# Nanobody variants against the ribosomal silencing factor RsfS

The target was RsfS, a ribosomal silencing factor from an Oscillospiraceae bacterium. The site spanned a set of strands, adjoining helices and nearby loops.

Target sequence: MEDITFENWEQLPSLADADAAELAEAIRYVLDAKRGKDIAVIPVEGRSDITDCFVLSSANSGTHVRALADEVEFRMGQRGVQPLHTDGGDQRDWMVVDFGTVIVHVFNREAREFYHLDKLYAEPKTSAEED

Starting nanobody: QVKLQESGGGLVQPGGSLRLSCASSVPISDLIAMGWYRQAPGKQRELVAGINAEDTTRYADSVKGRFTISRDDAKNTVFLQMNSLTTEDTAVYYCNALELSYGRLSNYWGQGTQVTVSS

Folding the sequences together gives this model.
Amino acid sequence: MEDITFENWEQLPSLADADAAELAEAIRYVLDAKRGKDIAVIPVEGRSDITDCFVLSSANSGTHVRALADEVEFRMGQRGVQPLHTDGGDQRDWMVVDFGTVIVHVFNREAREFYHLDKLYAEPKTSAEED
Amino acid sequence: QVKLQESGGGLVQPGGSLRLSCASSVPISDLIAMGWYRQAPGKQRELVAGINAEDTTRYADSVKGRFTISRDDAKNTVFLQMNSLTTEDTAVYYCNALELSYGRLSNYWGQGTQVTVSS
Repeated sequence: MEDITFENWEQLPSLADADAAELAEAIRYVLDAKRGKDIAVIPVEGRSDITDCFVLSSANSGTHVRALADEVEFRMGQRGVQPLHTDGGDQRDWMVVDFGTVIVHVFNREAREFYHLDKLYAEPKTSAEED
Repeated sequence: QVKLQESGGGLVQPGGSLRLSCASSVPISDLIAMGWYRQAPGKQRELVAGINAEDTTRYADSVKGRFTISRDDAKNTVFLQMNSLTTEDTAVYYCNALELSYGRLSNYWGQGTQVTVSS
């Protein structure tokens, strides 16, 4: 899905009071529309008091990593949601946009595969529990 | 807060060897991955080698066969053995660690150690 519901984006309901699932879906949509790849929505309720959900996306270059993160921040701002924190390194292989109940990670593909973040977040146990 | 302390840089002749070390303030078994990056003057920082929590390694094409990354969990240390060095390996080498803590993904860097390959 790469078209265009941004045509009416600002007219859609505010996300200021949205739950994590609604925020994550909106974020997933923005990433997809800007050609983010292998987008994963990973609920983490019960594993952390810090966030309820991660959204991961791959990008094809460092410039694309930054563009995806910037677009997410911009479009979510248009729907009434500002990030609590945005973080990233000089080398542009990884960016974080933290909306509180949802934290967004954008990586280039090689970094994402190597770090195995999808695997680590997909398992059901928390950092405080054993198998 | 993960703190990384690098050592082992220095001056070496072409064809020589160096071993870099990166000590972590936390158990490295708790980290998702560690690795080494380098930056030569006027160039972007580039991946050199990485090792994840499952001992899977990765290497830049330019160093494959010459460099070996390894880890010692008992010492909380990651090593980069650099053999057959050339002047093109001259750079500042940075240790990197990726941590998951309380739902936050954090990327940590050491201060860098200079490696100079020169006659």

All structures and binding outcomes were computed, and none was tested by experiment. Numbering is sequential along each chain, without an antibody scheme.

Initially, the binder's CDR1 and CDR2 lay around target F114 and Y115, its CDR3 reached target I50 and W94, and its framework met target Q91. This was the first working design, against which variants were compared until one replaced it.

## S to H at position 101

Changing S to H at position 101 raised predicted binding, and the change was kept. In CDR3, S101 had grazed target I50, while H101 had no steady partner. The benefit was probably indirect: binder R104 gained packing with target H85 and a salt bridge to target D87, which also formed a backbone hydrogen bond with binder L105. Some packing on target I50, L120 and Y121 was lost.

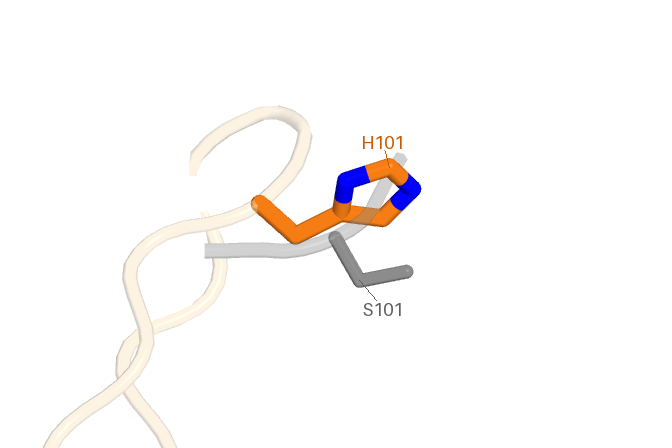
S to H at position 101, with the old binder laid onto the new pose, the old side chain gray, the new orange, and no target residue (otherwise blue) near enough to draw. In every panel, a dashed line is a polar contact in that particular model; the text goes by what most predictions agree on, which may be fewer bonds.

## R to I at position 104

When R to I at position 104 was introduced, predicted binding weakened sharply, so R104 stayed. This CDR3 arginine had hydrogen-bonded to target H85 and paired with target D87. An isoleucine side chain can do neither, which may explain why the variant could not be reliably placed.

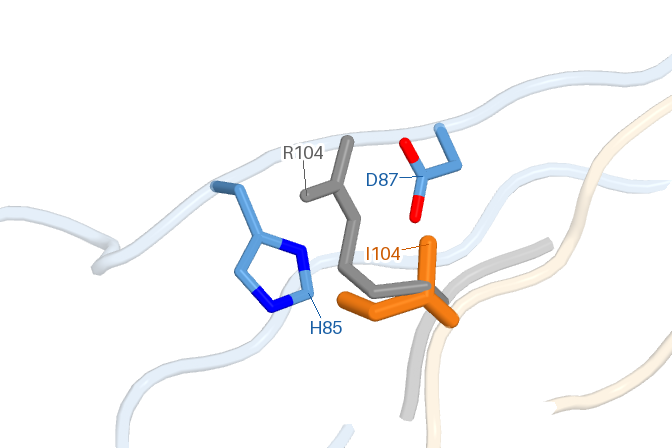
R to I at position 104, laid onto the earlier pose beside target H85 and D87.

## A to I at position 53, E to Y at 54, Y to R at 102

The variant combining these changes was a stronger predicted binder and became the working design. In CDR2, position 53 still had no steady contact, and position 54 traded a hydrogen bond to target H116 for packing. In CDR3, Y102 had brushed target I50, whereas R102 formed a salt bridge with target loop residue D49. No single change could be credited.

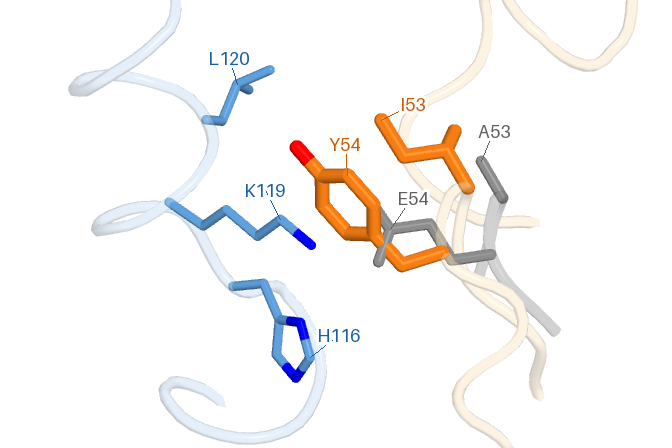
E to Y at position 54 and A to I at 53, with target H116, K119 and L120.

## I to L at position 32, R to N at 102

Making both changes sent predicted binding far down, and neither was kept. In CDR1, I32 had rested on target W94, while binder R102 had paired with target D49. Losing that charge may have mattered, but the variant gave no trustworthy pose to examine.

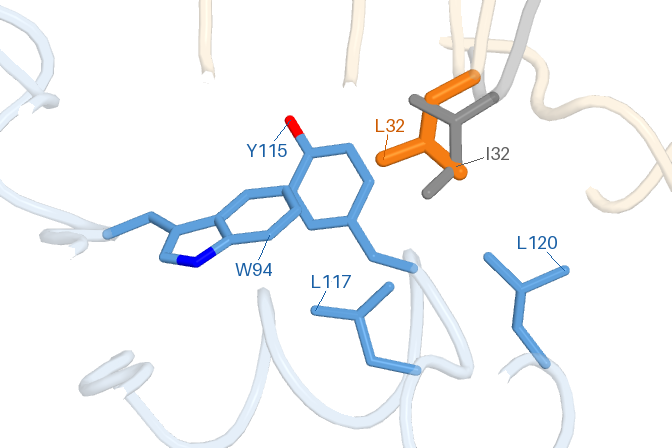
I to L at position 32, with target W94, Y115, L117 and L120.

## A to G at position 33

With A to G at position 33, modelled binding improved, and G33 was carried forward. In CDR1, A33 had packed against target F114 and Y115. Glycine only skimmed the latter, but binder I32 now packed there, so removing the methyl group perhaps let the loop settle against the helix.

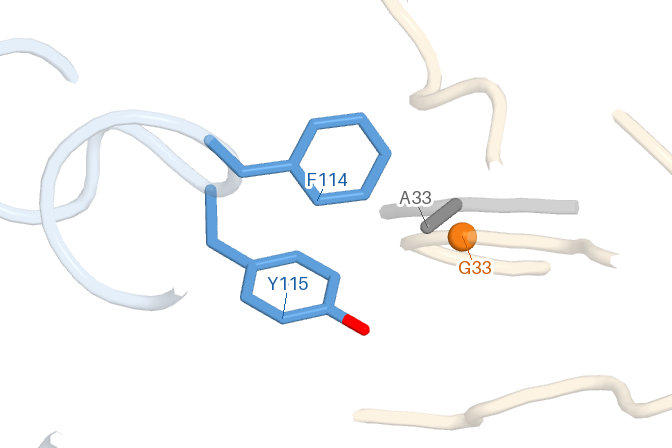
A to G at position 33, with target F114 and Y115.

## D to I at position 30, L to V at 98

This pair gave a stronger predicted binder and was adopted. Position 30 in CDR1 had no steady contact either way. In CDR3, the shorter V98 kept target W94 but released target Y115, and framework Y37 left target Q91. These contacts did not explain the gain.

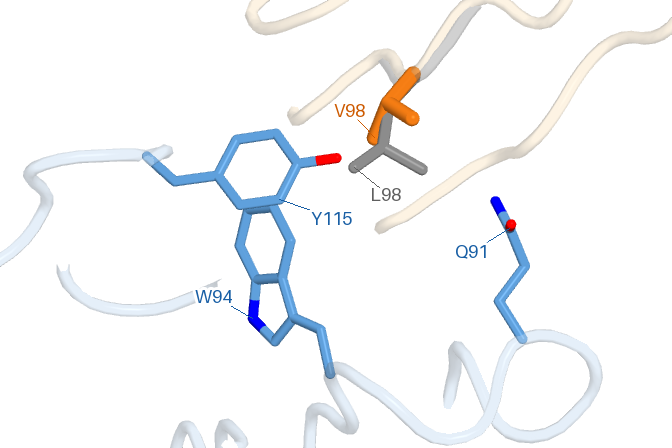
L to V at position 98, with target Q91, W94 and Y115.

## N to S at position 107

Changing N to S at position 107 left predicted binding about level, and N107 stayed. This CDR3 asparagine had packed against target Q91, while serine just brushed target D90, suggesting that the packing contributed little.

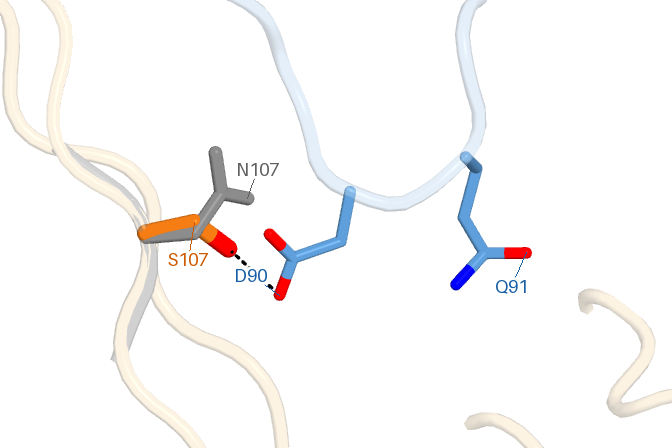
N to S at position 107, with target D90 and Q91.

## G to S at position 50, R to W at 102, R to K at 104

When these changes were introduced, predicted binding weakened greatly, and all were dropped. No dependable pose emerged. G50 in CDR2 had only grazed target F114, but the arginines had formed salt bridges with target D49 and D87. Tryptophan lacks charge and lysine offers fewer hydrogen bonds, though their effects could not be separated from serine's.

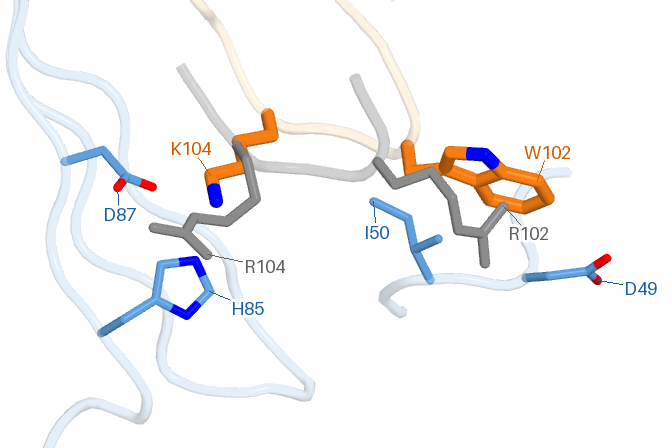
R to W at position 102 and R to K at 104, with target D49, I50, H85 and D87.

## G to S at position 33, I to G at 51, V to A at 98

This variant was a far weaker predicted binder and was discarded. Binder S33 packed against target F114, which position 51 still only skimmed, and binder A98 lost target W94. The pose shifted, binder I32 and L100 also left that tryptophan, and binder L105 lost its backbone hydrogen bond. Loosening along the strands plausibly caused the decline.

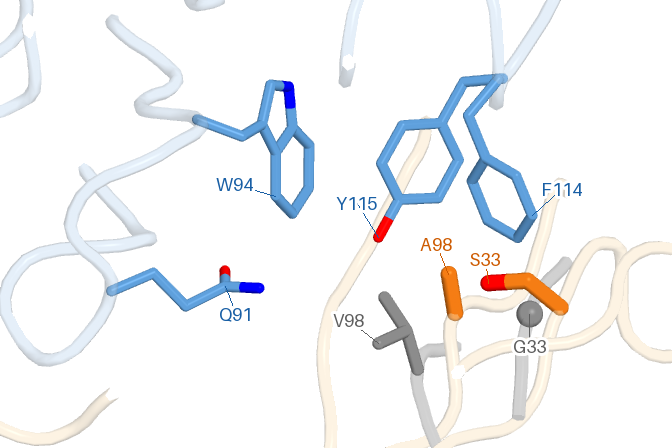
V to A at position 98 and G to S at 33, with target Q91, W94, F114 and Y115.

## I to V at position 32

Changing I to V at position 32 barely moved predicted binding, so I32 remained. Valine kept the packing on target W94 and Y115, so a smaller hydrophobic group apparently sufficed. A new contact between binder H101 and target D131 brought no evident benefit.

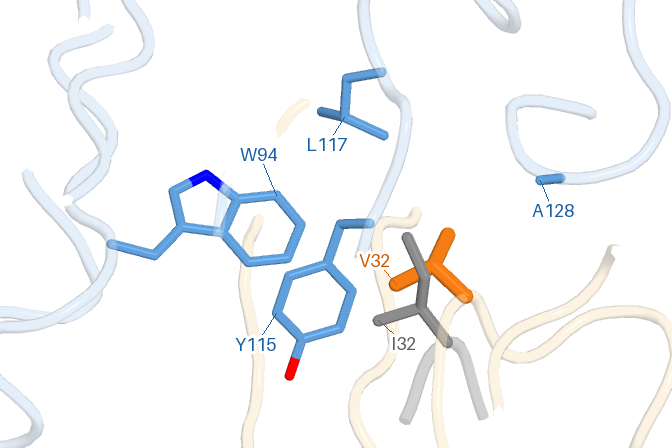
I to V at position 32, with target W94, Y115, L117 and A128.

## R to Y at position 58, G to L at 103, L to Y at 105

With these changes, modelled binding weakened drastically, and the working design stood. Binder R58 had rested on target F114, binder G103 had lain lightly along the strands, and binder L105 had packed against target W94 and V96. Extra bulk may have crowded CDR3, but no reliable pose was available to confirm this.

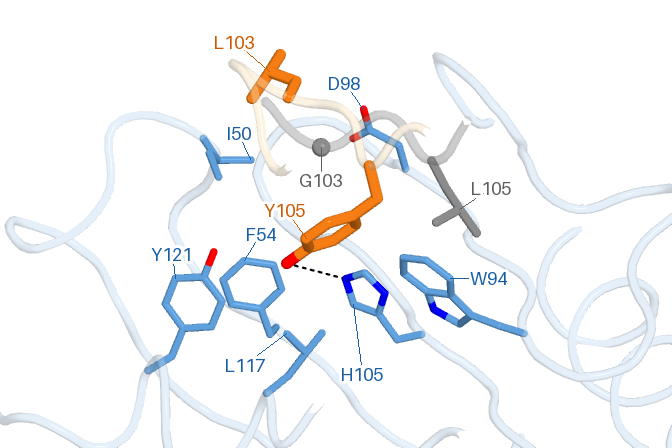
L to Y at position 105 and G to L at 103, with target residues including I50, W94 and H105.

## R to L at position 104

R to L at position 104 produced a much weaker predicted binder and was not kept. Leucine merely grazed target H85 and V96, without arginine's hydrogen bond or salt bridge. Binder L100 also left target W94, and binder L105 lost its backbone bond to target D87, suggesting that arginine held the surrounding loop in place.

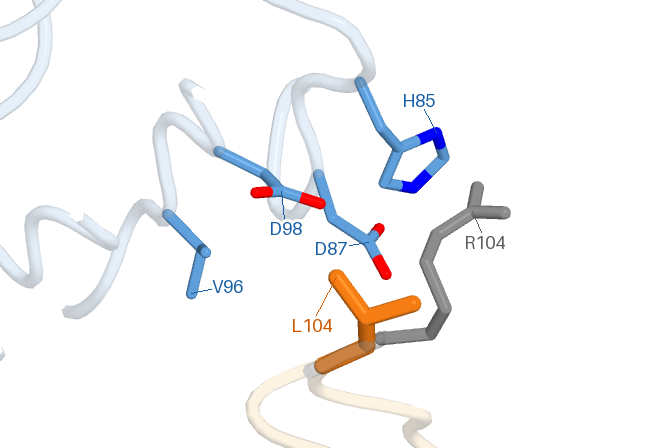
R to L at position 104, with target H85, D87, V96 and D98.

## N to A at position 107

Changing N to A at position 107 left predicted binding much the same, and N107 was retained. Alanine gave up target Q91 and skimmed target W94. As the pose shifted, binder I32 and L100 left that tryptophan, while binder Y37, Y54 and L100 picked up target Q91, K119 and Y121 respectively, perhaps compensating.

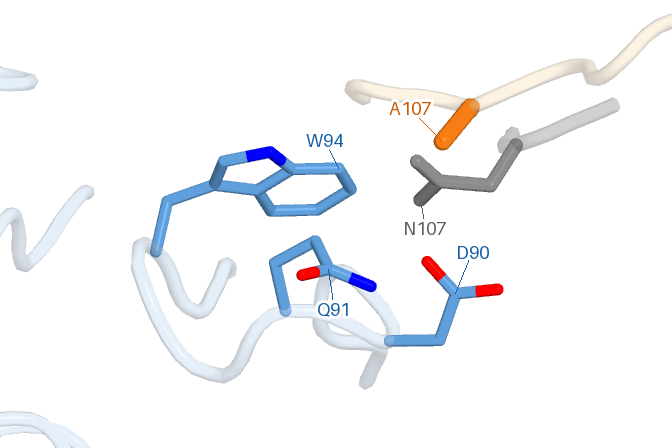
N to A at position 107, with target D90, Q91 and W94.

## T to F at position 56, V to L at 98, R to E at 104

Once these changes were introduced, predicted binding fell steeply, and none was kept. In CDR2, F56 replaced a hydrogen bond to target H116 with packing, while binder L98 regained target Y115. Binder E104 scarcely met target H85 and D87, and binder R102 lost its salt bridge. Repulsion between glutamate and target D87 was a plausible contributor, though it was not isolated.

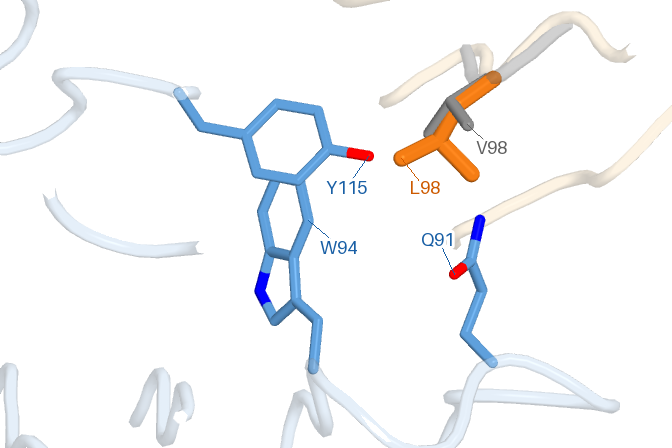
V to L at position 98, with target Q91, W94 and Y115.

## I to F at position 32

I to F at position 32 gave a roughly equal predicted binder, so I32 stayed. The ring kept target W94 and Y115 and added target L117 and L120, while binder L100 lost target H105. The wider hydrophobic contact brought no clear advantage.

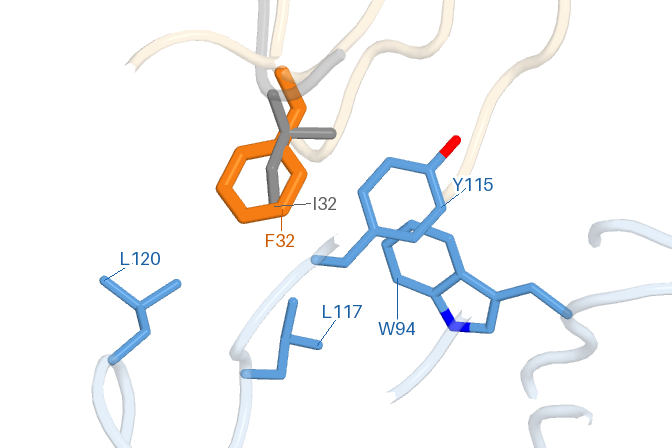
I to F at position 32, with target W94, Y115, L117 and L120.

## L to F at position 105

Changing L to F at position 105 lowered predicted binding, and leucine was retained. Phenylalanine still packed against target W94 and V96, but the backbone bond to target D87 disappeared. Binder I32 and L100 also lost packing on the strands, as though the larger ring had wedged the surfaces apart.

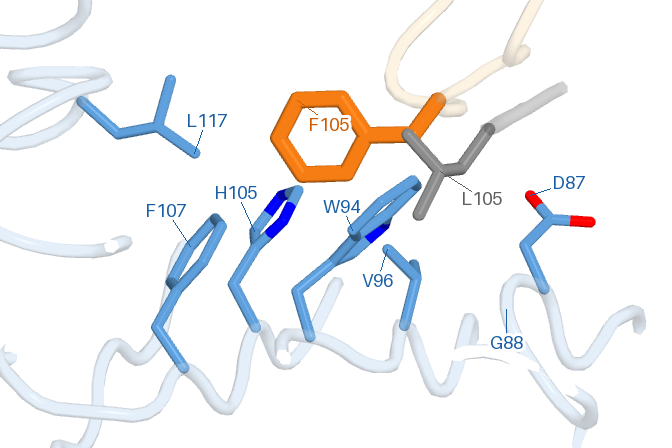
L to F at position 105, with target residues including D87, W94 and V96.

## R to V at position 58

When R to V at position 58 was introduced, predicted binding weakened, so R58 stayed. Both side chains at this CDR2 position packed against target F114, leaving the loss unexplained by contacts.

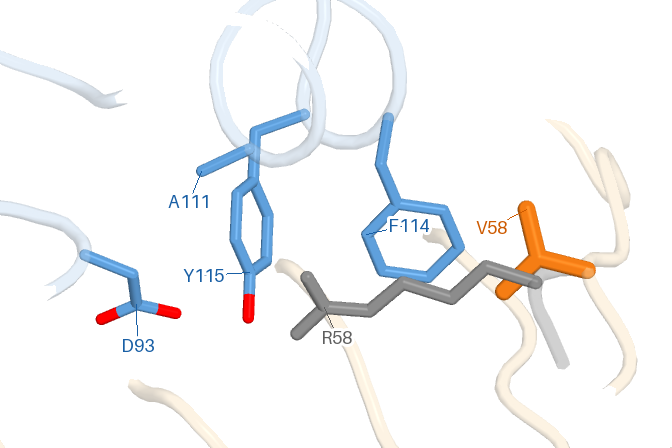
R to V at position 58, with target D93, A111, F114 and Y115.

## R to S at position 104

R to S at position 104 made a weaker predicted binder and was set aside. Serine kept a hydrogen bond to target H85 but lost the packing and the salt bridge to target D87. That surviving bond may explain why it cost less than isoleucine or leucine.

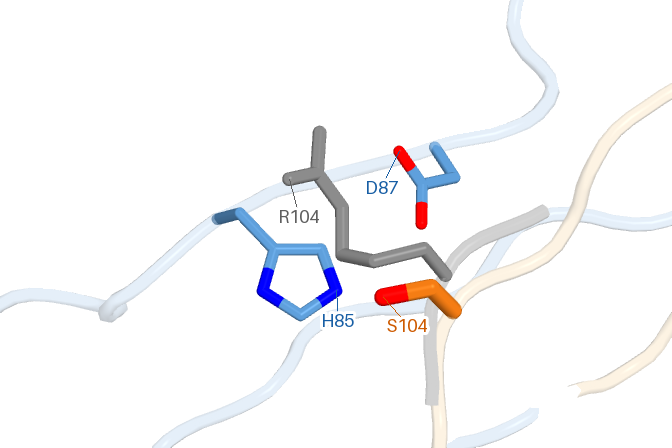
R to S at position 104, with target H85 and D87.

## The final design and the target's preferences

The best design overall: QVKLQESGGGLVQPGGSLRLSCASSVPISILIGMGWYRQAPGKQRELVAGINIYDTTRYADSVKGRFTISRDDAKNTVFLQMNSLTTEDTAVYYCNAVELHRGRLSNYWGQGTQVTVSS

It carried the new residues I30, G33, I53, Y54, V98, H101 and R102. Its predicted binding was far better than that of the starting nanobody, with moderate confidence in the interface.

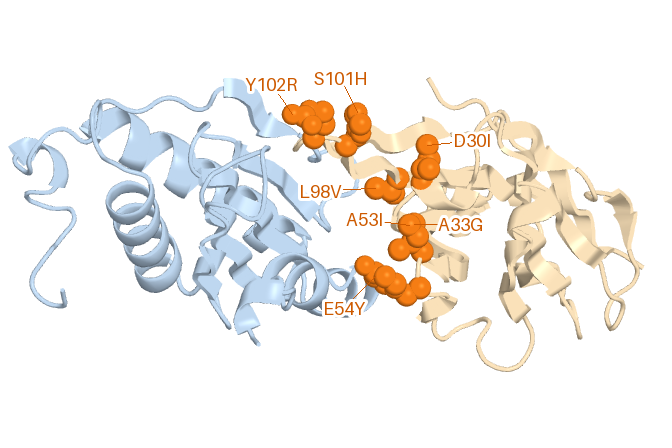
The final complex, with the target pale blue, the binder pale orange and side chains that differ from the start as orange spheres.

The predictions most clearly favored arginine at binder position 104, engaging target H85 and D87, and leucine at 105, packing against target W94 and V96 with its backbone bond intact. Hydrophobic residues at binder positions 32, 98 and 100 completed the cover over target W94. Position 32 accepted isoleucine, valine or phenylalanine, and 107 tolerated small replacements.

Beside the target's helices, the predictions preferred glycine to alanine at binder position 33 and arginine to valine at 58. Binder Y54 against target H116 and binder R102 against target D49 were supported only in combination with other changes. The models argued against hydrophobic residues or loss of positive charge at binder position 104, and against aromatic bulk at 105.